# Mutating a minibinder against a Bradyrhizobium hydrolase

The target is a glyoxylase-like metal-dependent hydrolase (beta-lactamase superfamily II) from an unclassified Bradyrhizobium.

Target sequence: MKQLRIGEITIDAVIEREGPWRRPRDFFPAYDEGVFGRHLPTMEPEVFDAARGMMVITYQTFVVRTPRYTILVDTCTGEDKGHPPPFDFPGKERWRNELFALGIGFEQIDYVFCTHLHIDHTGWNTSLRDGRWVPTFPNAKYVFQG

Starting binder sequence: GFDFEEARGMSDEEFADEAEKQAEESGSPFGAILFVIQYAAANPNDSKDIAKKQKKGAEKFVELLDEEEEEDDDDDDDN

Predicted structure:
């Protein structure tokens, strides 16, 4: 997503993973190839890459900046969690690098808002340091949608 | 849930009211900014009318967040 500027507010997307990398049979709880095939015309190319046979899935954080606050909306899968495939993918430093490229350090985050209590929305909330799990964003208030 | 194409038919004030409703339903001001983000994702074409709605929704979010921070001050003794 290109940066949105809305008056004095900006919204950026920070990407952890994107592209056609998830199998339909792994994505849908009750996968049926016939049912999937009937829906295929409505999913191509935006959510399904037919050439690769893969769902197009993005793990991202929205960074909302106001004059007073810097806010993260969801924090993806994070590092060092021991997640099972497919959540154990390489290159997660992309997320950190993109955040830092916006000029934002972890200590500058005022709020973290998590839309779901799932491993792919809360991952960067904690980091492993010297064998201990600590908040990644030490000055942030953590808000979870109930 | 919410039909974001119907949101295109709202006045700017109606859009801000809906953002406040989303905040109330979610139990936090952040429901309002999530609504704005979802609206932007559903309506990717930039038009002046859509930009006005986004602005009104974002302003409502800031208003709600500032109000919550004032109520949470440690030295607030009015209960």
């Amino acid at each position: 997503m290109k940066q949105l500027r809305i008056g004095e507010i900006t919204i950026d997307a920070v990407i952890e993973r994107e592209g056609p990398w998830r199998r339909p049979r792994d994505f849908f709880p009750a996968y049926d190839e016939g049912v999937f095939g009937r829906h295929l015309p409505t999913m191509e190319p935006e959510v399904f890459d037919a050439a690769r046979g893969m769902m197009v899935i993005t793990y991202q954080t929205f960074v909302v900046r106001t004059p007073r606050y810097t806010i993260l909306v969801d924090t993806c899968t994070g590092e060092d969690k021991g997640h099972p495939p497919p959540f154990d993918f390489p290159g997660k430093e992309r997320w950190r690098n993109e955040l830092f490229a916006l000029g934002i350090g972890f200590e500058q985050i005022d709020y973290v808002f998590c839309t779901h209590l799932h491993i792919d929305h809360t991952g960067w909330n904690t980091s492993l340091r010297d064998g201990r799990w600590v908040p990644t964003f030490p000055n942030a208030k953590y808000v979870f949608q109930g | 849930g919410f039909d974001f194409e119907e949101a295109r038919g709202m006045s700017d004030e109606e859009f801000a009211d809906e953002a406040e409703k989303q905040a109330e339903e979610s139990g936090s001001p952040f429901g309002a900014i999530l609504f704005v983000i979802q609206y932007a994702a559903a309506n990717p074409n930039d038009s002046k009318d859509i930009a006005k709605k986004q602005k009104k929704g974002a302003e409502k979010f800031v208003e709600l967040l500032d109000e919550e921070e004032e109520e949470d001050d440690d030295d607030d003794d009015d209960n």

Every structure and every effect on binding described here comes from a computer prediction of the interface, not from a measurement.

## The loop before helix 3 and the face of helix 4

Q: In step 1, the binder's loop residue S28, which only grazes the target's F113 and V143, becomes asparagine. How does S28N rank?

A: It ranks better and becomes the incumbent, the design on which further mutations are made. N28 rests against target V143, probably because the longer side chain reaches a surface that serine can only brush.

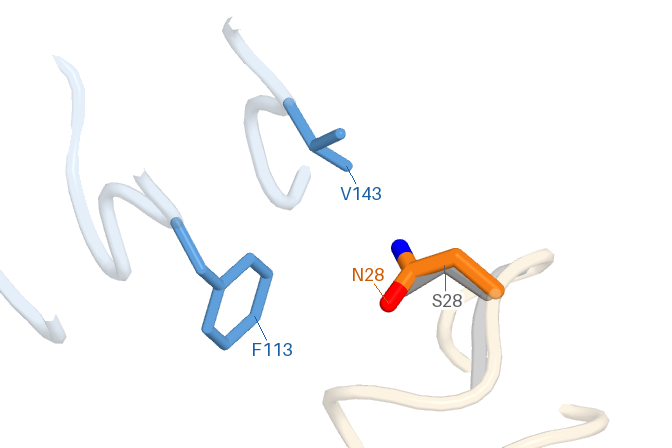
S28N beside target F113 and V143, with the old side chain gray, the new one orange and target residues blue. The close-ups each come from a single predicted structure, whose polar contacts are dashed; a bond that most other predictions lack is treated as absent in the text.

Q: Step 2 pairs L65W with E69K on helix 4. Both original residues touch target Y69 and Y111, and E69 hydrogen-bonds to Y111. What happens?

A: Predicted affinity is far lower, and the pair is dropped. The binder cannot be placed reliably, so the tryptophan's bulk, the charge reversal or both could be responsible.

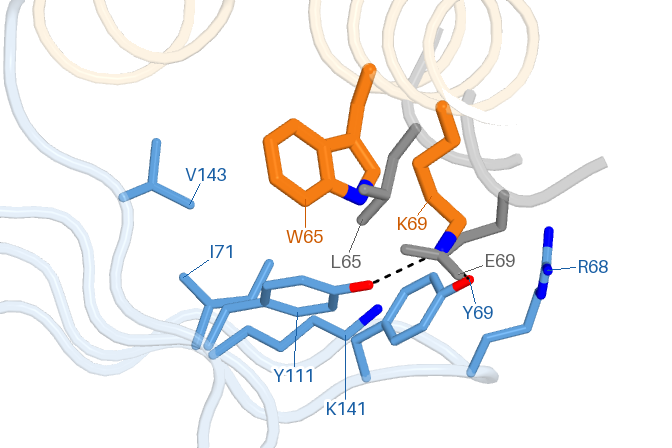
L65W and E69K near target R68, Y69, Y111 and K141.

Q: Binder A58 lies against target I6 and I9. What does A58D do in step 3?

A: It is computed to be strongly unfavorable and is discarded. No dependable complex emerges, plausibly because a carboxylate beside two isoleucines loses water without finding a polar partner.

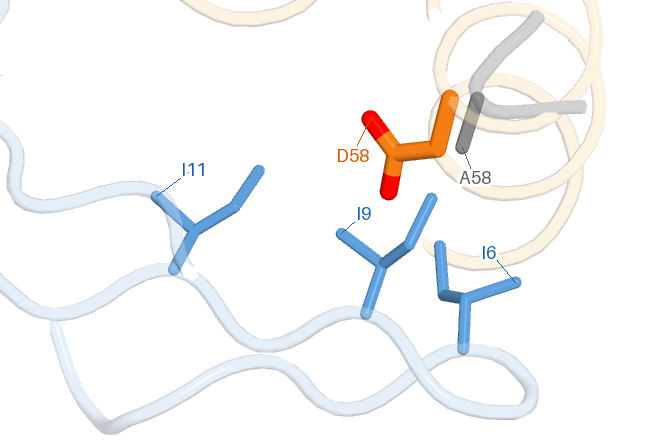
A58D with target I6, I9 and I11.

Q: Step 4, F61Y, adds a hydroxyl to a binder ring that contacts target I71. How does it fare?

A: It ranks far worse, so F61 stays. The binding geometry becomes uncertain, which suggests that this largely nonpolar spot lacks room or a partner for the hydroxyl.

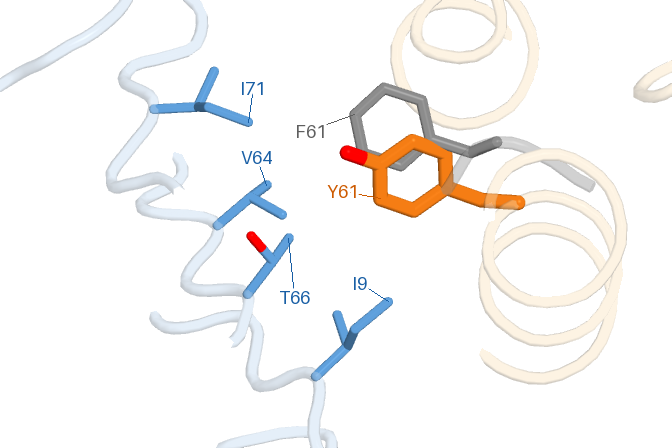
F61Y among target I9, V64, T66 and I71.

## Helices 3 and 4 across the target's strands

Q: Binder I33 touches target V64, while L65 meets target Y69 and Y111. What follows from I33V with L65M in step 5?

A: The pair is predicted to weaken binding greatly and is not kept. Without a trustworthy structure, neither mutation can be singled out. Valine is shorter and methionine more flexible, so shape may matter even among hydrophobic residues.

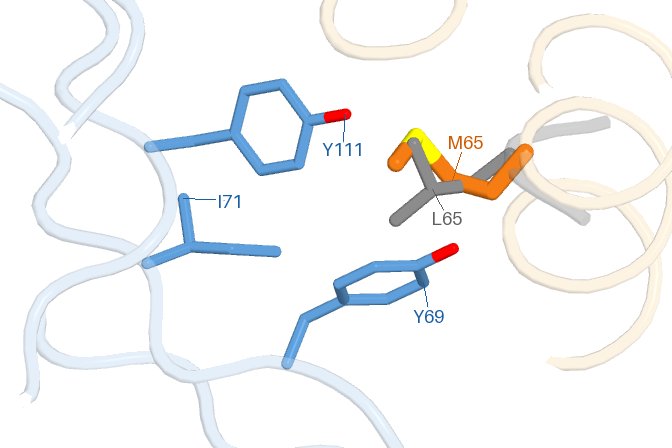
L65M beside target Y69, I71 and Y111.

Q: In the incumbent, K55 only skims target I6. What is the effect of K55A in step 6?

A: Predicted affinity is lower, and lysine remains. A55 still skims I6, and binder V62 gains a contact with target I9, so the contacts do not explain the decline.

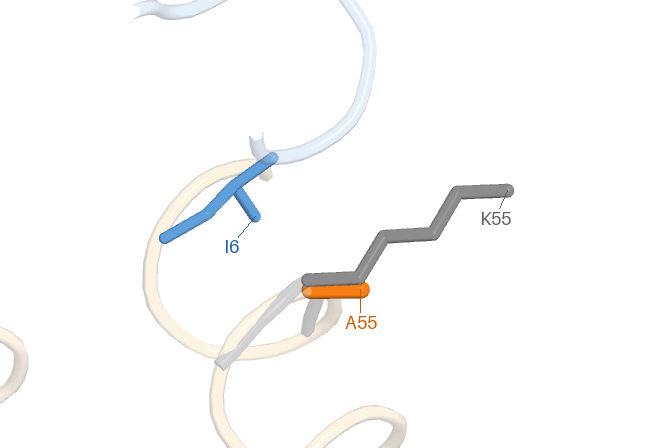
K55A next to target I6.

Q: Step 7 combines I37V and D66T. Binder I37 sits against target I11 and F62, while D66 lightly touches target R68 and Y69. How does the variant compare?

A: It ranks far worse than the incumbent and is set aside. Its position on the target is unresolved. Valine may leave a gap over the strands, or threonine may forfeit an attraction to R68.

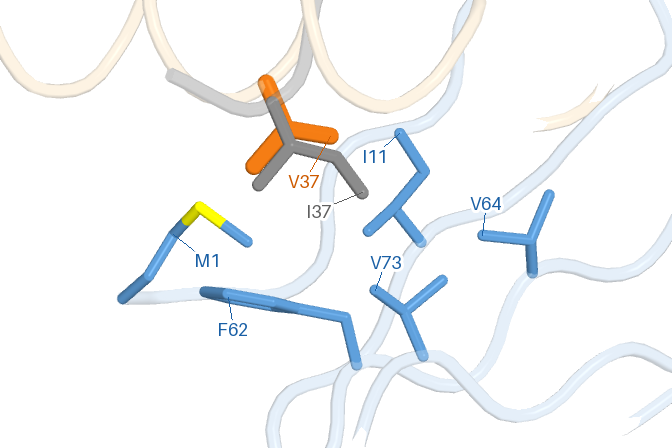
I37V laid onto the earlier design's pose, near target I11, F62, V64 and V73.

Q: Binder F30 nestles among target I71, Y111, F113 and V143. What does F30Y bring in step 8?

A: The mutation is computed to be highly unfavorable, and F30 is retained. No reliable arrangement is found. As at position 61, the likely cost is forcing a hydroxyl into a snug hydrophobic site.

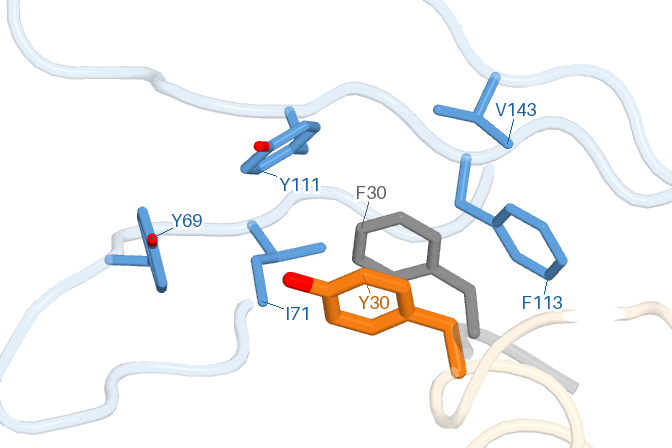
F30Y among target I71, Y111, F113 and V143.

## The periphery and the aromatic contacts

Q: Neither E6 on binder helix 1 nor E71 on helix 4 touches the target consistently. What do E6K and E71Q do in step 9?

A: Predicted affinity is essentially unchanged, and the incumbent stands. The new residues also make no lasting contact, which is probably why the charge changes are tolerated.

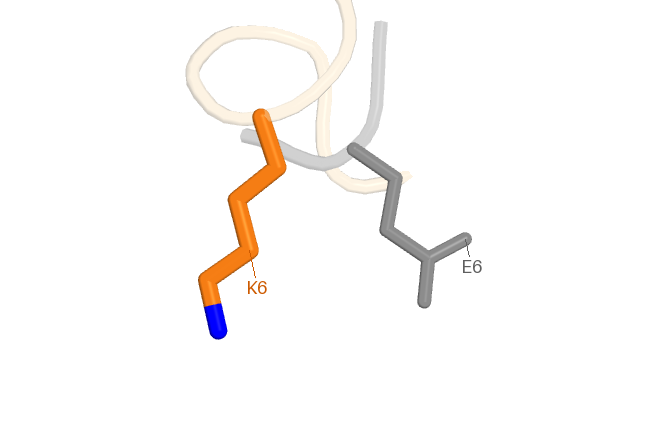
E6K, with no target residue close enough to be drawn.

Q: Step 10 makes F61D and D72N. Binder F61 contacts target I71, and D72 forms a salt bridge with target K141. What is the result?

A: The variant ranks far worse and is dropped. It has no well-defined binding mode. A charge replacing a nonpolar ring is a plausible cause, but asparagine also cannot keep the salt bridge.

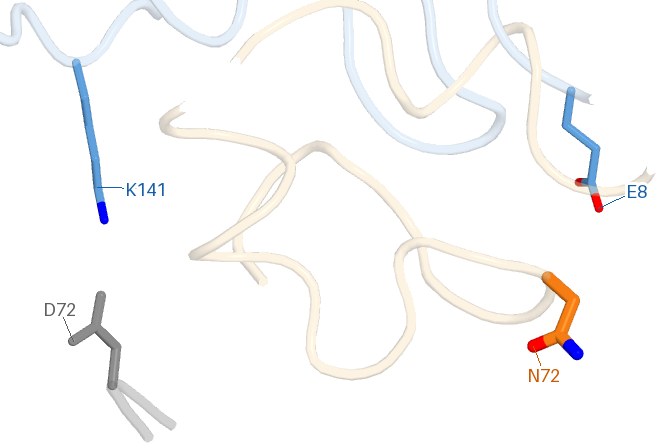
D72N laid onto the earlier design's pose, with target E8 and K141.

Q: Step 11 joins F30Y, in the cluster around target F113, with D72N, opposite target K141. How does this combination fare?

A: It is predicted to weaken binding sharply and is rejected. The placement is again unreliable. F30Y alone causes a large drop in step 8, so this reveals little about D72N.

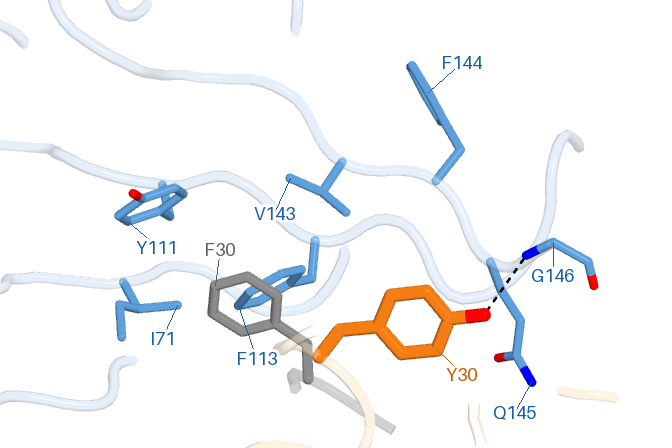
F30Y with target I71, Y111, F113, V143 and Q145.

Q: Step 12 tries F30M and A58V. Binder F30 faces target I71, Y111, F113 and V143, and A58 faces target I6 and I9. What happens?

A: Predicted affinity is much lower, and neither mutation is kept. No convincing complex is modelled. Methionine may fill the ring's space poorly, or the branched valine may crowd the isoleucines.

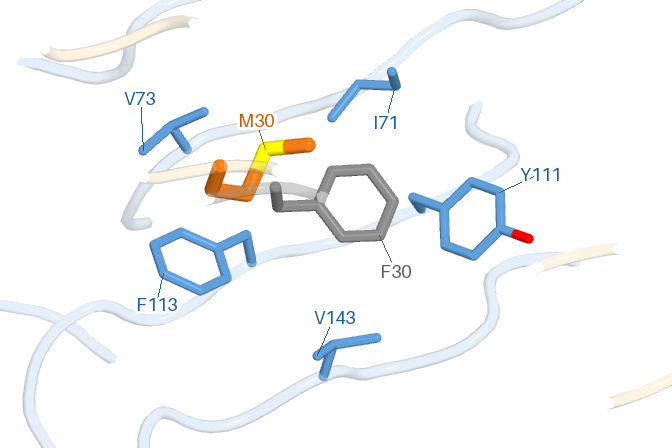
F30M among target I71, V73, Y111, F113 and V143.

## The tyrosine edge and the hydrophobic sheet

Q: Binder E68 has no stable target contact, while E69 touches target Y69 and hydrogen-bonds to target Y111. What do E68Y and E69H do in step 13?

A: The pair is computed to be favorable and enters the incumbent. Y68 now leans on target Y111, and H69 preserves both of the glutamate's interactions. Binder I33 also gains target I9, and L65 gains target I71. Added aromatic packing may be the benefit, though the two mutations are not tested separately.

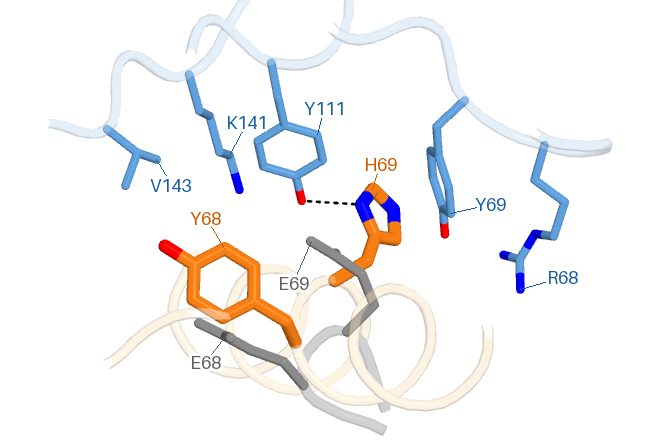
E68Y and E69H near target R68, Y69, Y111 and K141.

Q: Step 14 introduces L34F and D66E. Binder L34 contacts target F113 and T115, and D66 now forms a salt bridge with target R68. How does it rank?

A: It ranks better, and both mutations carry forward. F34 keeps T115 and trades F113 for target V73, while E66 retains the salt bridge and also lies against R68. Other contacts shift in both directions. The larger ring may cover the sheet more fully, or the longer acid may reach R68 more easily.

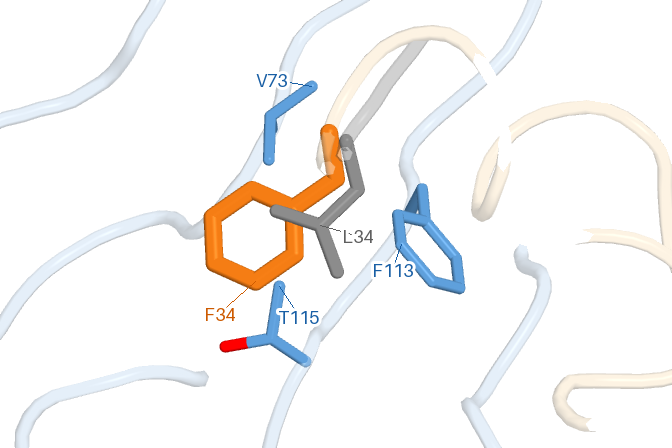
L34F with target V73, F113 and T115.

Q: Binder L65 still rests against target Y69 and Y111. What does L65W do by itself in step 15?

A: It is predicted to weaken binding greatly, so leucine stays. W65 touches both tyrosines, but binder Y68 loses its contact with Y111, suggesting that the bulky ring crowds its neighbor. Tryptophan may therefore also contribute to the drop in step 2, although that design lacks Y68.

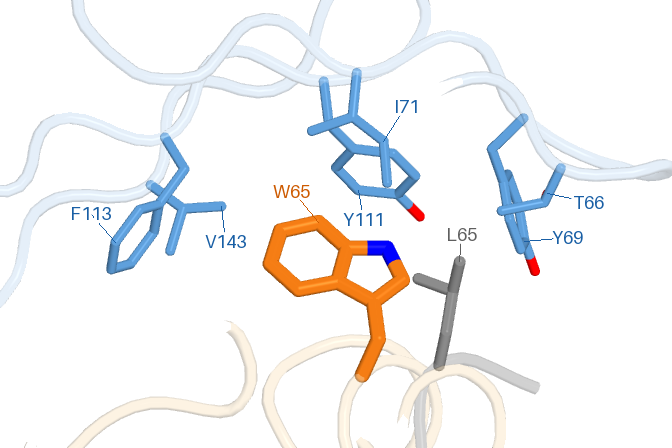
L65W beside target T66, Y69, I71 and Y111.

Q: Step 16 makes F30I and I37M. Binder F30 contacts target I71, Y111, F113 and V143, and I37 contacts target I11 and F62. What is the outcome?

A: The pair ranks far worse and is discarded. M37 keeps the same partners, whereas I30 retains only F113 and picks up target V73. Binder S26, N28 and I33 lose target Q145, V143 and V64, respectively. This points toward the missing ring, without clearing I37M.

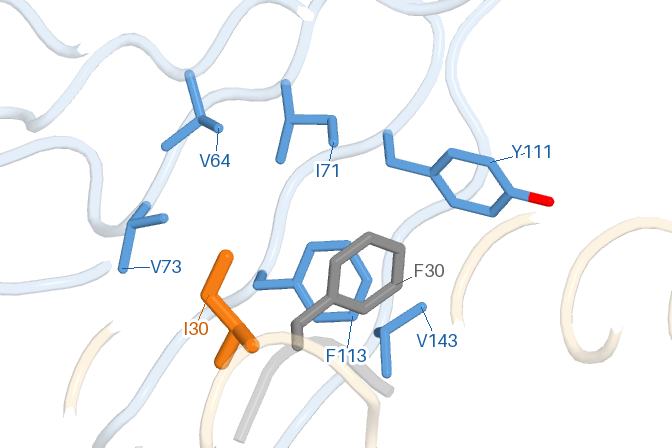
F30I among target I71, V73, Y111, F113 and V143.

Q: Binder Q54, on helix 4, lies against target I6. How does Q54A fare in step 17?

A: Predicted affinity is higher, and the mutation joins the incumbent. A54 still touches I6. Binder F34 regains target F113 and I37 gains target V73, while S26 loses target Q145. A small, nonpolar, helix-favoring residue may suit I6 and let the binder settle against the sheet.

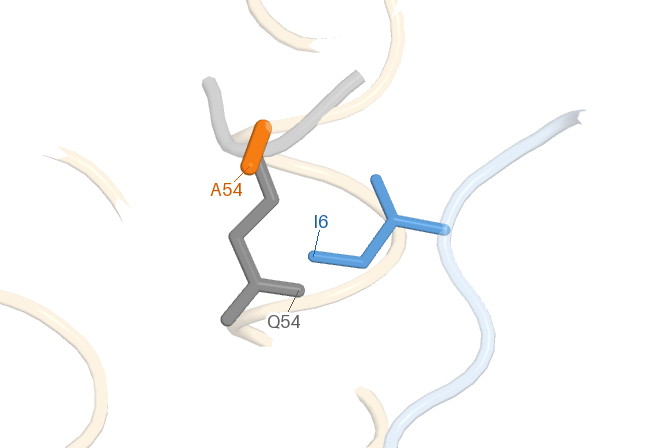
Q54A next to target I6.

## The whole interface

The best design overall comes from step 17. It carries S28N, L34F, Q54A, D66E, E68Y and E69H, ranks far better than the start, and has a confidently predicted interface.

Final binder sequence: GFDFEEARGMSDEEFADEAEKQAEESGNPFGAIFFVIQYAAANPNDSKDIAKKAKKGAEKFVELLEEYHEEDDDDDDDN

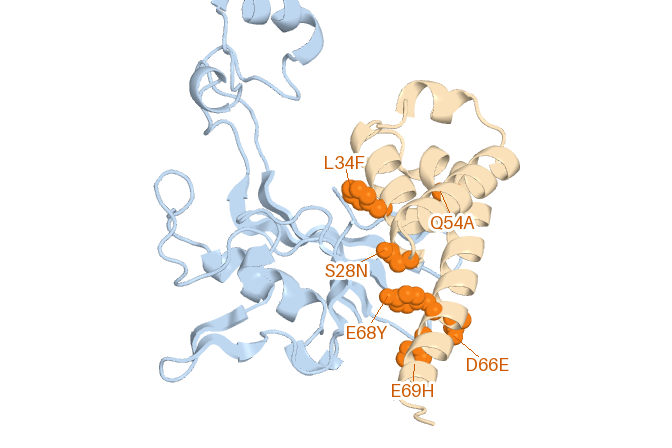
The final complex, with the target pale blue, the binder pale orange and side chains that differ from the start as orange spheres.

The predictions favor a closely fitted hydrophobic face over the target's strands. On binder helix 3, that means phenylalanine at 30 for target I71, Y111, F113 and V143, isoleucines at 33 and 37, and phenylalanine at 34, with asparagine at 28 in the preceding loop. On helix 4, they favor alanines at 54 and 58 by target I6, phenylalanine at 61, and leucine at 65 against the target's tyrosines. K55 is preferred to alanine, for unclear reasons.

At the edge, the favored binder sets acidic E66 and D72 against target R68 and K141, and the rings of Y68 and H69 against target Y111. Support for F34 with E66, and for Y68 with H69, comes only from paired mutations.

The predictions argue against tyrosine at binder positions 30 or 61, aspartate at 58 and tryptophan at 65. Pairs that shorten I33 or I37, or remove the ring at 30 or 61, also rank far worse, so even conservative swaps in this core call for caution.